# A three-helix minibinder against a HAD family hydrolase from Chloroflexota

## The starting design and how it sits

The target is a HAD family hydrolase from Chloroflexota, a member of a large enzyme family whose chemistry typically relies on a conserved aspartate. Every structure and every outcome described here is a computed prediction, not a laboratory measurement.

Target sequence: MIQAILFDLDDTLLGNNVDKFLSGYFSLLSEYATRYMPREQFIVDLMTCTQAVIQSNDPTVTNREVFWQLFAQRTGLDSEEMEAFFDQFYRNHFLQLESRTVKRPFAAKLVQHCLDKNLDVVIATNPLFPLVAIEARLAWAGLPVTEYDFTLVTAYENMHAAKPSPAYYSEILEKIDCAPENALMVGDDWENDIVPAQSVGIHTYWLAPADAVTPDKTPSHRGSSLQDLYVLLAAGWQPVVSGQ

The binder is a minibinder of 71 residues.

Starting design: SIKFLLFMIDIAVRLIAQLQENPEDFDRDDLDDFKDEVREWGENNDVDPDEVDQFLEILEAIYELFKEEQQ

Here is the predicted structure of the unmutated complex.
Amino acid sequence: MIQAILFDLDDTLLGNNVDKFLSGYFSLLSEYATRYMPREQFIVDLMTCTQAVIQSNDPTVTNREVFWQLFAQRTGLDSEEMEAFFDQFYRNHFLQLESRTVKRPFAAKLVQHCLDKNLDVVIATNPLFPLVAIEARLAWAGLPVTEYDFTLVTAYENMHAAKPSPAYYSEILEKIDCAPENALMVGDDWENDIVPAQSVGIHTYWLAPADAVTPDKTPSHRGSSLQDLYVLLAAGWQPVVSGQ
Amino acid sequence: SIKFLLFMIDIAVRLIAQLQENPEDFDRDDLDDFKDEVREWGENNDVDPDEVDQFLEILEAIYELFKEEQQ
Repeated sequence: MIQAILFDLDDTLLGNNVDKFLSGYFSLLSEYATRYMPREQFIVDLMTCTQAVIQSNDPTVTNREVFWQLFAQRTGLDSEEMEAFFDQFYRNHFLQLESRTVKRPFAAKLVQHCLDKNLDVVIATNPLFPLVAIEARLAWAGLPVTEYDFTLVTAYENMHAAKPSPAYYSEILEKIDCAPENALMVGDDWENDIVPAQSVGIHTYWLAPADAVTPDKTPSHRGSSLQDLYVLLAAGWQPVVSGQ
Repeated sequence: SIKFLLFMIDIAVRLIAQLQENPEDFDRDDLDDFKDEVREWGENNDVDPDEVDQFLEILEAIYELFKEEQQ
């Protein structure tokens, strides 16, 4: 029986205008950074440091530490000062991006159902952002952390790996004390949500249009909406009992 | 989409590495190969054309930054 459910955030709980989200994000963030450096140099440093986070395999160094240690090394800027400077960005300017997102029908209802069933609910978003930014996007999804008791929200402060590394999913299981066969990962991204979760033995539910073709032979459950999953769970569906 | 973010990071870091490794030999034909890869990926993954165009401008800005530093 499942004990935990892991939800991706983007294109899973929070909806479809995400591509315009990224353009807005980079535009606002790079302009904000011009107090300290030219926007083009900031973009180079941002991309380089983020890639270092994605490639990090050191379980003793958080994704936050990987990012800021390399950023300080590259720029000569004080990490504490820069981190505080960008914290204000995420608490203020970042909030303008809500209009580039849409709520997903049934997201809040599905999460509440899981909590009512005493499942551990994890927000398994790629931990490349500060927690403050991820919590803002949760609020935009109708899932503010002040109203929903998430067991874990993965962020660069609390994780040591990133998608698509299997180590990211293993770390979640360890943090929540859950066997892989007792967890279900729900996400839209085959390569980042489904393949690596399956590789560590987590059950998966791929959110995809009915006509979507799987890129490989990785087994997964699937459906086209959060409502479909809600109906299954409300009927007592279990990934081990139902099969695929 | 996080998928586009990860793709953008991969492309940008590969471009930066090429510009650092081959500063005199990397030219606009090489940059155009990166841009074509972005356009193809964007079409295959239904990325908003405006998002693709913005990223192409970012790649151009990275290229110009490195070529300016050589002068």

In the modelled complex, the binder's helices 1 and 3 lie against the target, while helix 2 makes no listed contact with it. The start of helix 1 sits over a mixed patch: the binder's I2 lies against the target's D10, K3 against D189, F4 against L22, and L5 in a greasy pocket of L22, F26 and F129. Further along, I9 reaches M47, T50, Q51 and I54, A12 meets M47, V13 meets Q51, and I16 meets V44.

Helix 3 runs along the other side of the site. Near its start, the binder's E51 hydrogen-bonds to S23 and to the backbone of K20 and S23, with Q54 beside S23. Next come I58 against I43, I62 against V44, and L65 against E40 and Q41. Just before this helix, the binder's D48 forms a salt bridge with the target's K20. This design is the first incumbent.

## The middle and start of helix 3

The first mutant carries I58V, in the middle of helix 3. It is predicted to bind worse than the incumbent, which stays unchanged. Both side chains rest on the target's I43, so the contact survives in kind. Valine is smaller than isoleucine and equally nonpolar, so the likely cost is some lost greasy surface against I43.

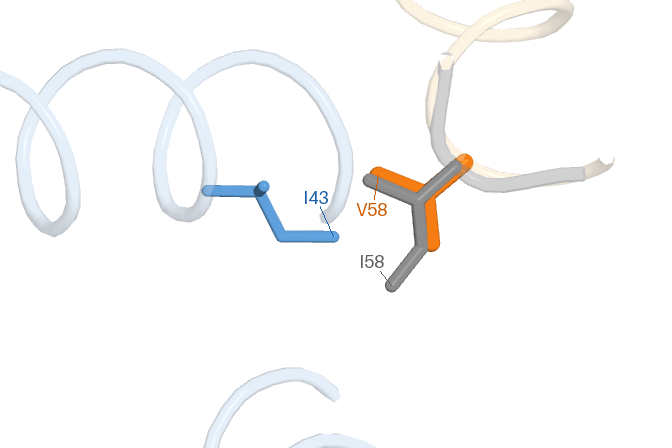
The edit I58V beside the target's I43, with the old side chain in gray, the new one in orange and the target's residue in blue. Here and below, any dashes link polar atoms that lie close in one sampled model; some don't hold up in repeat predictions, and the text doesn't count them.

The next edit, A61M, is also on helix 3 of the starting design. This mutant comes out behind in the prediction, and the edit is dropped. A61 only grazes the target's E40, whereas M61 lies against both E40 and I43. More contact does not bring a better result here; perhaps the long side chain is too bulky for a place that suits alanine.

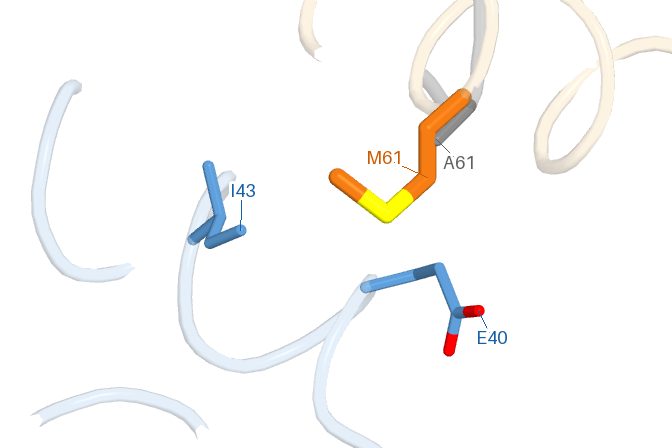
The edit A61M, with the target's E40 and I43.

Q54M changes a residue near the start of helix 3. The edit is computed to be favorable, and the mutant becomes the new incumbent. Q54 touches S23 alone, while M54 touches both S23 and L22. The neighboring E51 also gains contact with L22, including a hydrogen bond to its backbone. A plausible reason is that methionine, being nonpolar, suits L22 better than the polar amide of glutamine does.

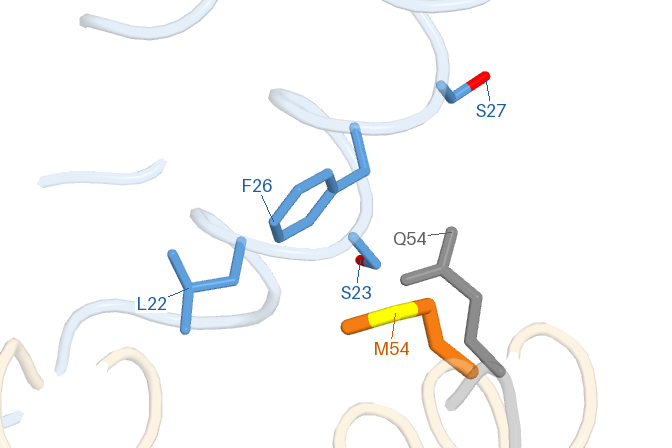
The edit Q54M, with the target's L22, S23, F26 and S27.

## The first residue and the unseen side of helix 3

S1G alters the first residue of the binder, in the loop ahead of helix 1. Against the Q54M incumbent this mutant is predicted to bind better, and G1 is carried forward. The contacts are slight in both cases: S1 brushes the target's D11 and L22, and G1 brushes D11 and N17. Glycine removes a small polar side chain, but so modest a shift in contacts does not explain the gain.

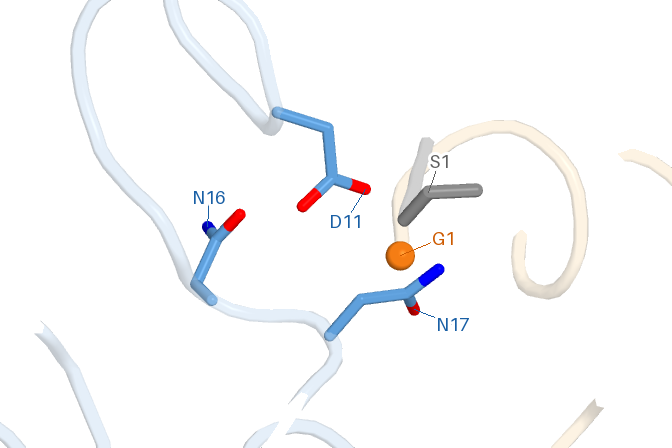
The edit S1G, with the target's D11, N16 and N17.

L59N lies on helix 3, at a position with no steady contact to the target before or after the edit. The mutant comes out far behind in the prediction, and L59 is kept. The one listed change is at a distance, where the binder's L65 loses its contact with the target's E40. Since L59 does not face the target, it probably helps hold the binder's own helices together, a role for which polar asparagine is poorly suited.

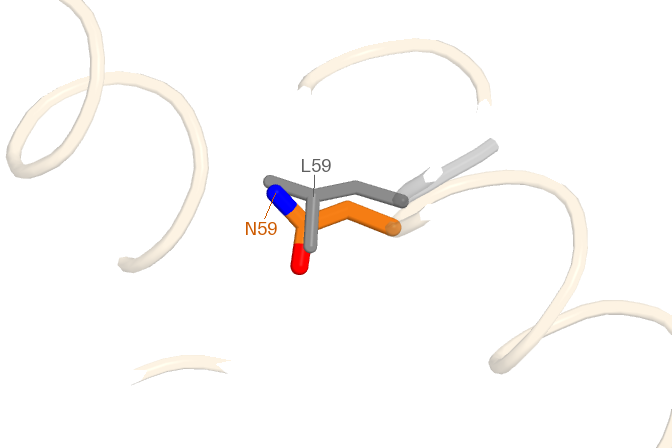
The edit L59N on helix 3, where no target residue is close enough to be drawn.

## The middle of helix 1

I9V trims a residue at the center of the helix 1 contact. The prediction puts this mutant level with the incumbent, which therefore stays in place. Both I9 and V9 touch M47, T50, Q51 and I54 on the target. The two side chains are similar in shape and polarity, which fits the absence of a clear change.

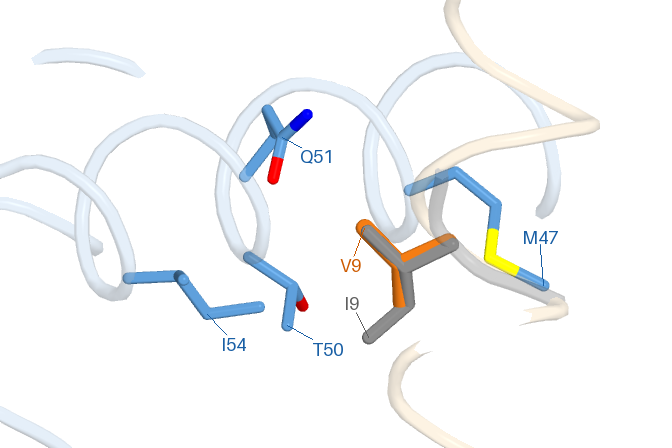
The edit I9V, with the target's M47, T50, Q51 and I54.

One residue further on, D10A replaces an acidic side chain with a methyl group. It is computed to be strongly unfavorable, and D10 remains. The binder's D10 only grazes the target's Q51, and A10 has no steady contact at all; elsewhere, L65 again loses E40. The edit removes a charge, but the loss of so light a contact does not account for so large a drop.

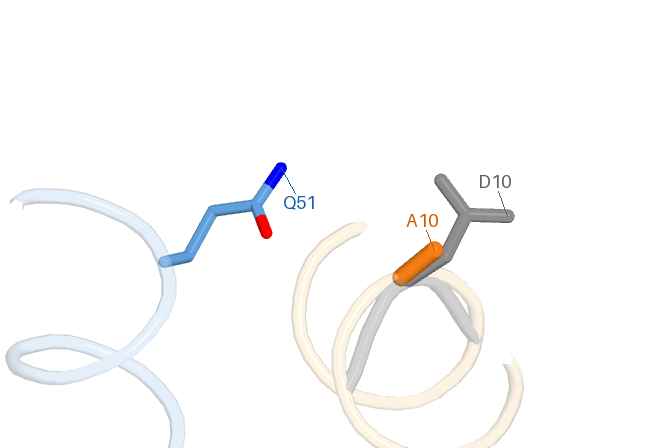
The edit D10A, with the target's Q51.

## The far end of helix 3

F66W enlarges an aromatic residue near the end of helix 3. The mutant is predicted to bind far worse, so F66 stays. F66 lightly touches the target's V44, and W66 loses even that. Around it, the binder's I16 loses V44, M54 loses L22 and L65 loses E40, while A61 gains E40. Tryptophan's greater bulk may be too much for this spot.

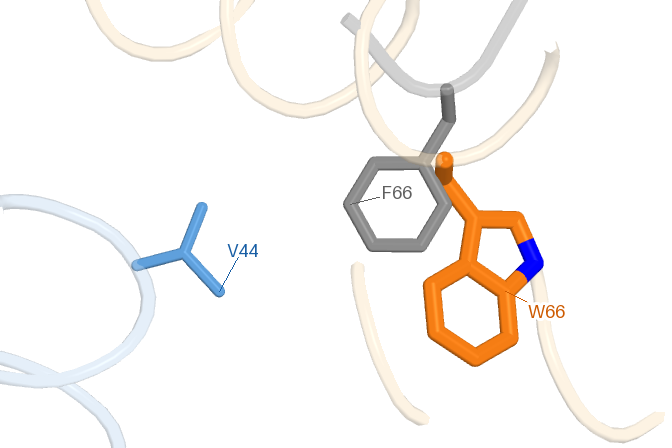
The edit F66W, with the target's V44.

I62R swaps a greasy residue of helix 3 for a long, positively charged one. This mutant too falls far behind in the prediction, and the incumbent is unchanged. I62 rests on the target's V44, but the prediction settles on no reliable placement for the mutant, so its contacts cannot be compared. A charged side chain is a poor match for nonpolar V44, which is the likely difficulty.

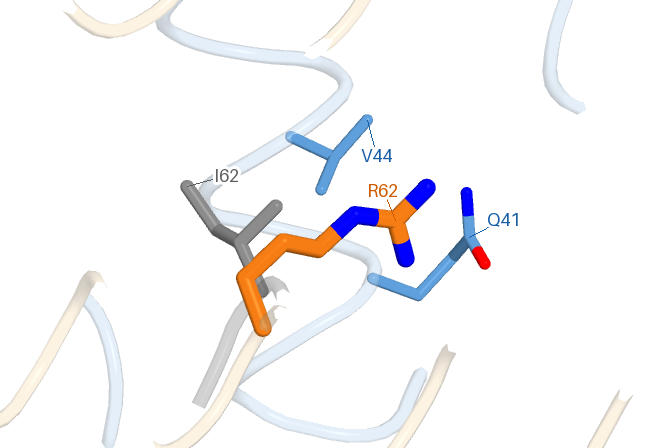
The edit I62R laid onto the earlier design's pose, with the target's Q41 and V44.

## Helix 1 from end to end

The next mutant combines three edits, L6Y/V13L/E69T, two on helix 1 and one near the end of helix 3. Together they are computed to be far less favorable than the incumbent, and none is kept. Y6 gains a good deal: it lies against the target's I54 and L128 and hydrogen-bonds to N126 and to the backbone of K163. L13 adds T48 to the existing contact with Q51, while T69 loses a faint touch on Q41. Yet F4 loses L22, L5 loses F129 and I9 loses I54, so new polar contacts arrive as greasy ones disappear. Which edit is responsible cannot be told.

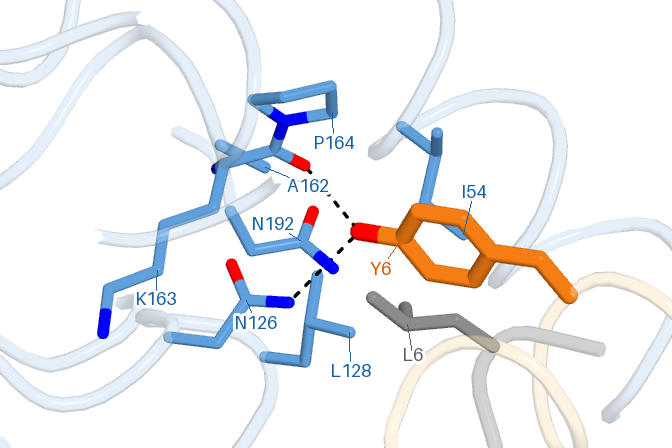
The edit L6Y, with the target's I54, N126, L128, A162, K163, P164 and N192.

I2H places a polar ring at the start of helix 1. In the prediction it performs about as well as the incumbent, and I2 is retained. I2 lies against the target's D10; H2 keeps that contact, adds N126, and hydrogen-bonds to D10 and T125. The polar gains may be offset by the loss of a greasy side chain.

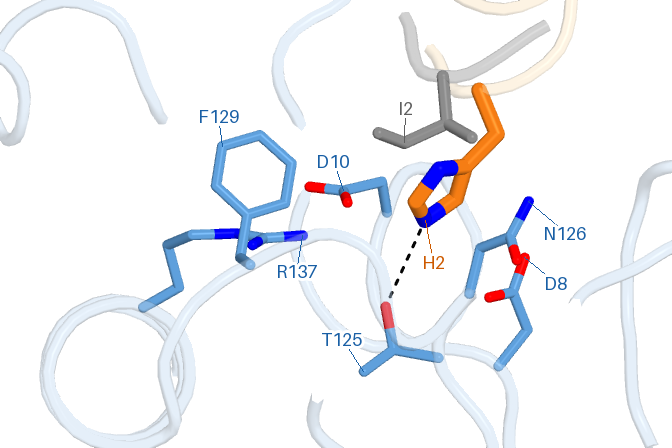
The edit I2H, with the target's D8, D10, T125, N126, F129 and R137.

A12I adds bulk midway along helix 1. The mutant is predicted to bind far worse, and A12 stays. Both the alanine and the isoleucine touch the target's M47, so the contact list does not reveal the problem. The larger side chain may simply be too big for the space.

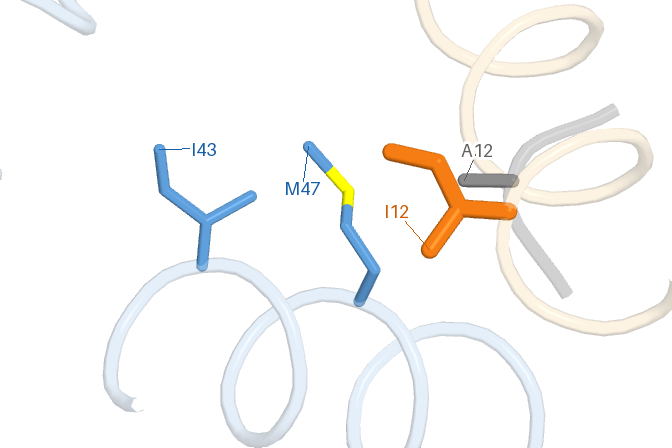
The edit A12I, with the target's I43 and M47.

L5K puts a positive charge where helix 1 meets the greasy pocket. It comes out far behind in the prediction, and L5 is kept. L5 touches the target's L22, F26 and F129, whereas the mutant has no pose that can be trusted. Lysine's charge is ill suited to three nonpolar neighbors, which probably explains the result.

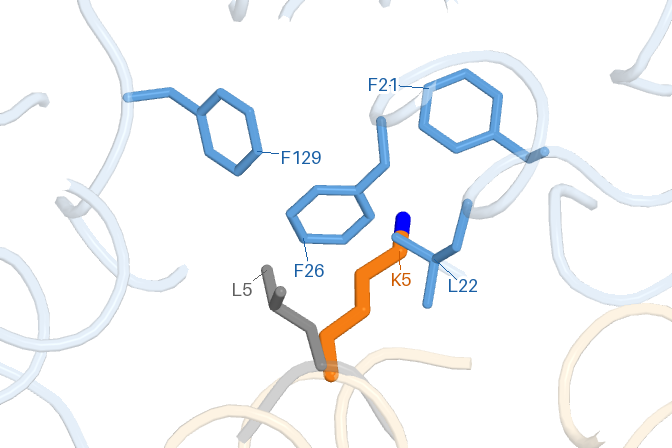
The edit L5K laid onto the earlier design's pose, with the target's F21, L22, F26 and F129.

## Where helices 1 and 3 meet E40, Q41 and V44

V13A/L65Y/F66M joins one edit on helix 1 to two neighboring edits near the end of helix 3. This mutant comes out ahead in the prediction and becomes the incumbent with all three edits. A13 still touches the target's Q51, and Y65 still touches E40 and Q41. M66 makes a fuller contact with V44 than F66 did. Nearby, I62 gains I43, I58 moves from I43 to F26, and I9 loses M47. Flexible, nonpolar methionine may suit V44, but the benefit belongs to the set and cannot be assigned to one edit.

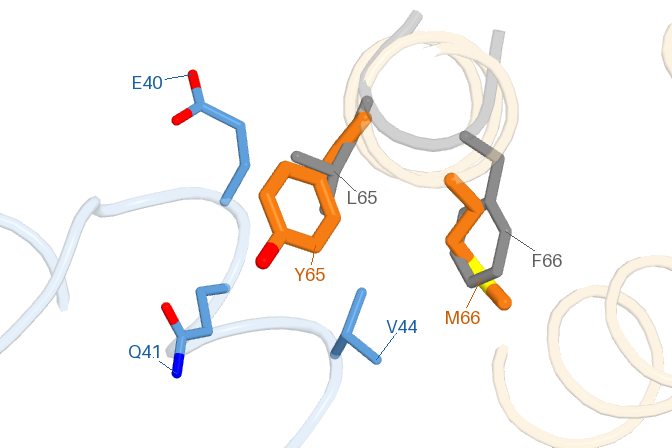
The edits L65Y and F66M, with the target's E40, Q41 and V44.

Y63F removes a hydroxyl group from helix 3. The mutant is predicted to do no better and no worse, so Y63 stays. Neither side chain has a steady contact with the target, and the hydroxyl appears to matter little.

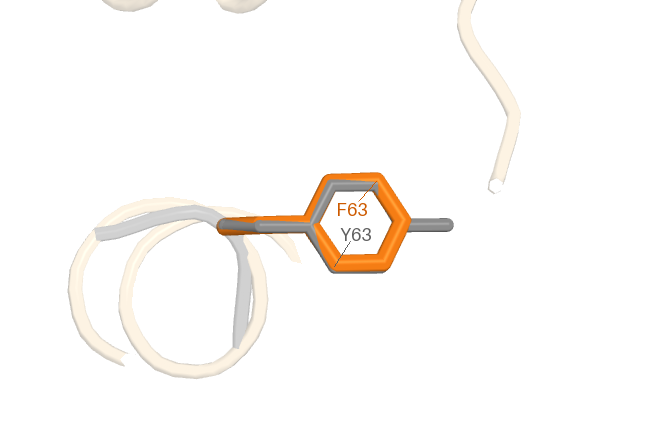
The edit Y63F on helix 3, where no target residue is close enough to be drawn.

I16T makes a greasy position on helix 1 smaller and more polar. The edit is computed to be unfavorable, and I16 is retained. T16 still touches the target's V44, but M66 loses V44 and I58 loses F26, while I9 gains M47 and Y65 gains a hydrogen bond to Q41. Threonine's polarity probably suits V44 less well than isoleucine does.

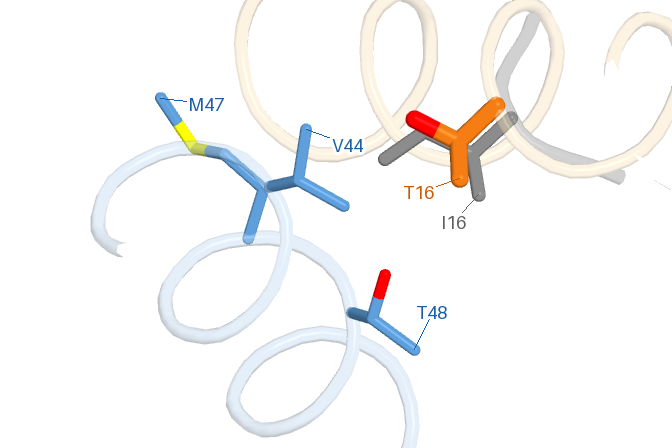
The edit I16T, with the target's V44, M47 and T48.

## The final design

The best design overall is the V13A/L65Y/F66M mutant, which also carries Q54M and S1G. It is predicted to bind far better than the starting design, with a confidently modelled interface.

Final design: GIKFLLFMIDIAARLIAQLQENPEDFDRDDLDDFKDEVREWGENNDVDPDEVDMFLEILEAIYEYMKEEQQ

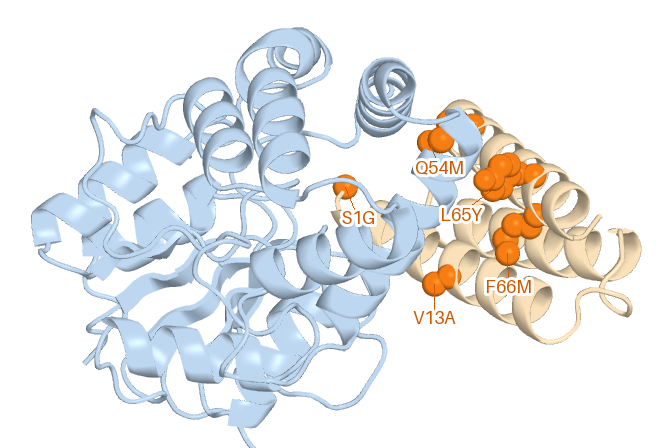
The whole final complex, with the target in pale blue, the binder in pale orange and the side chains that differ from the start as orange spheres.

## What this target wants from a binder

The predictions favor a nonpolar core shared by helices 1 and 3. L5 should stay greasy against L22, F26 and F129, as should I16 and I62 around V44. Position 58 favors isoleucine over valine, while position 9 tolerates either. At position 54, methionine beside L22 and S23 is favored over glutamine.

Size matters as much as polarity. Positions 12 and 61 favor alanine over the larger side chains tried, and tryptophan is disfavored at 66. Methionine at 66, tyrosine at 65 and alanine at 13 are favored only as a set, so their separate worth is unknown.

At the polar rim, E51 hydrogen-bonds to S23 and to the backbone of L22 and S23, and D50 pairs with K20 in the final model; neither was varied. Glycine is favored at position 1, and position 2 accepts isoleucine or histidine. D10 and L59 are worth keeping although they touch the target little or not at all. What to avoid is charge in the greasy core, extra bulk where alanine fits, and the assumption that more contacts mean stronger predicted binding.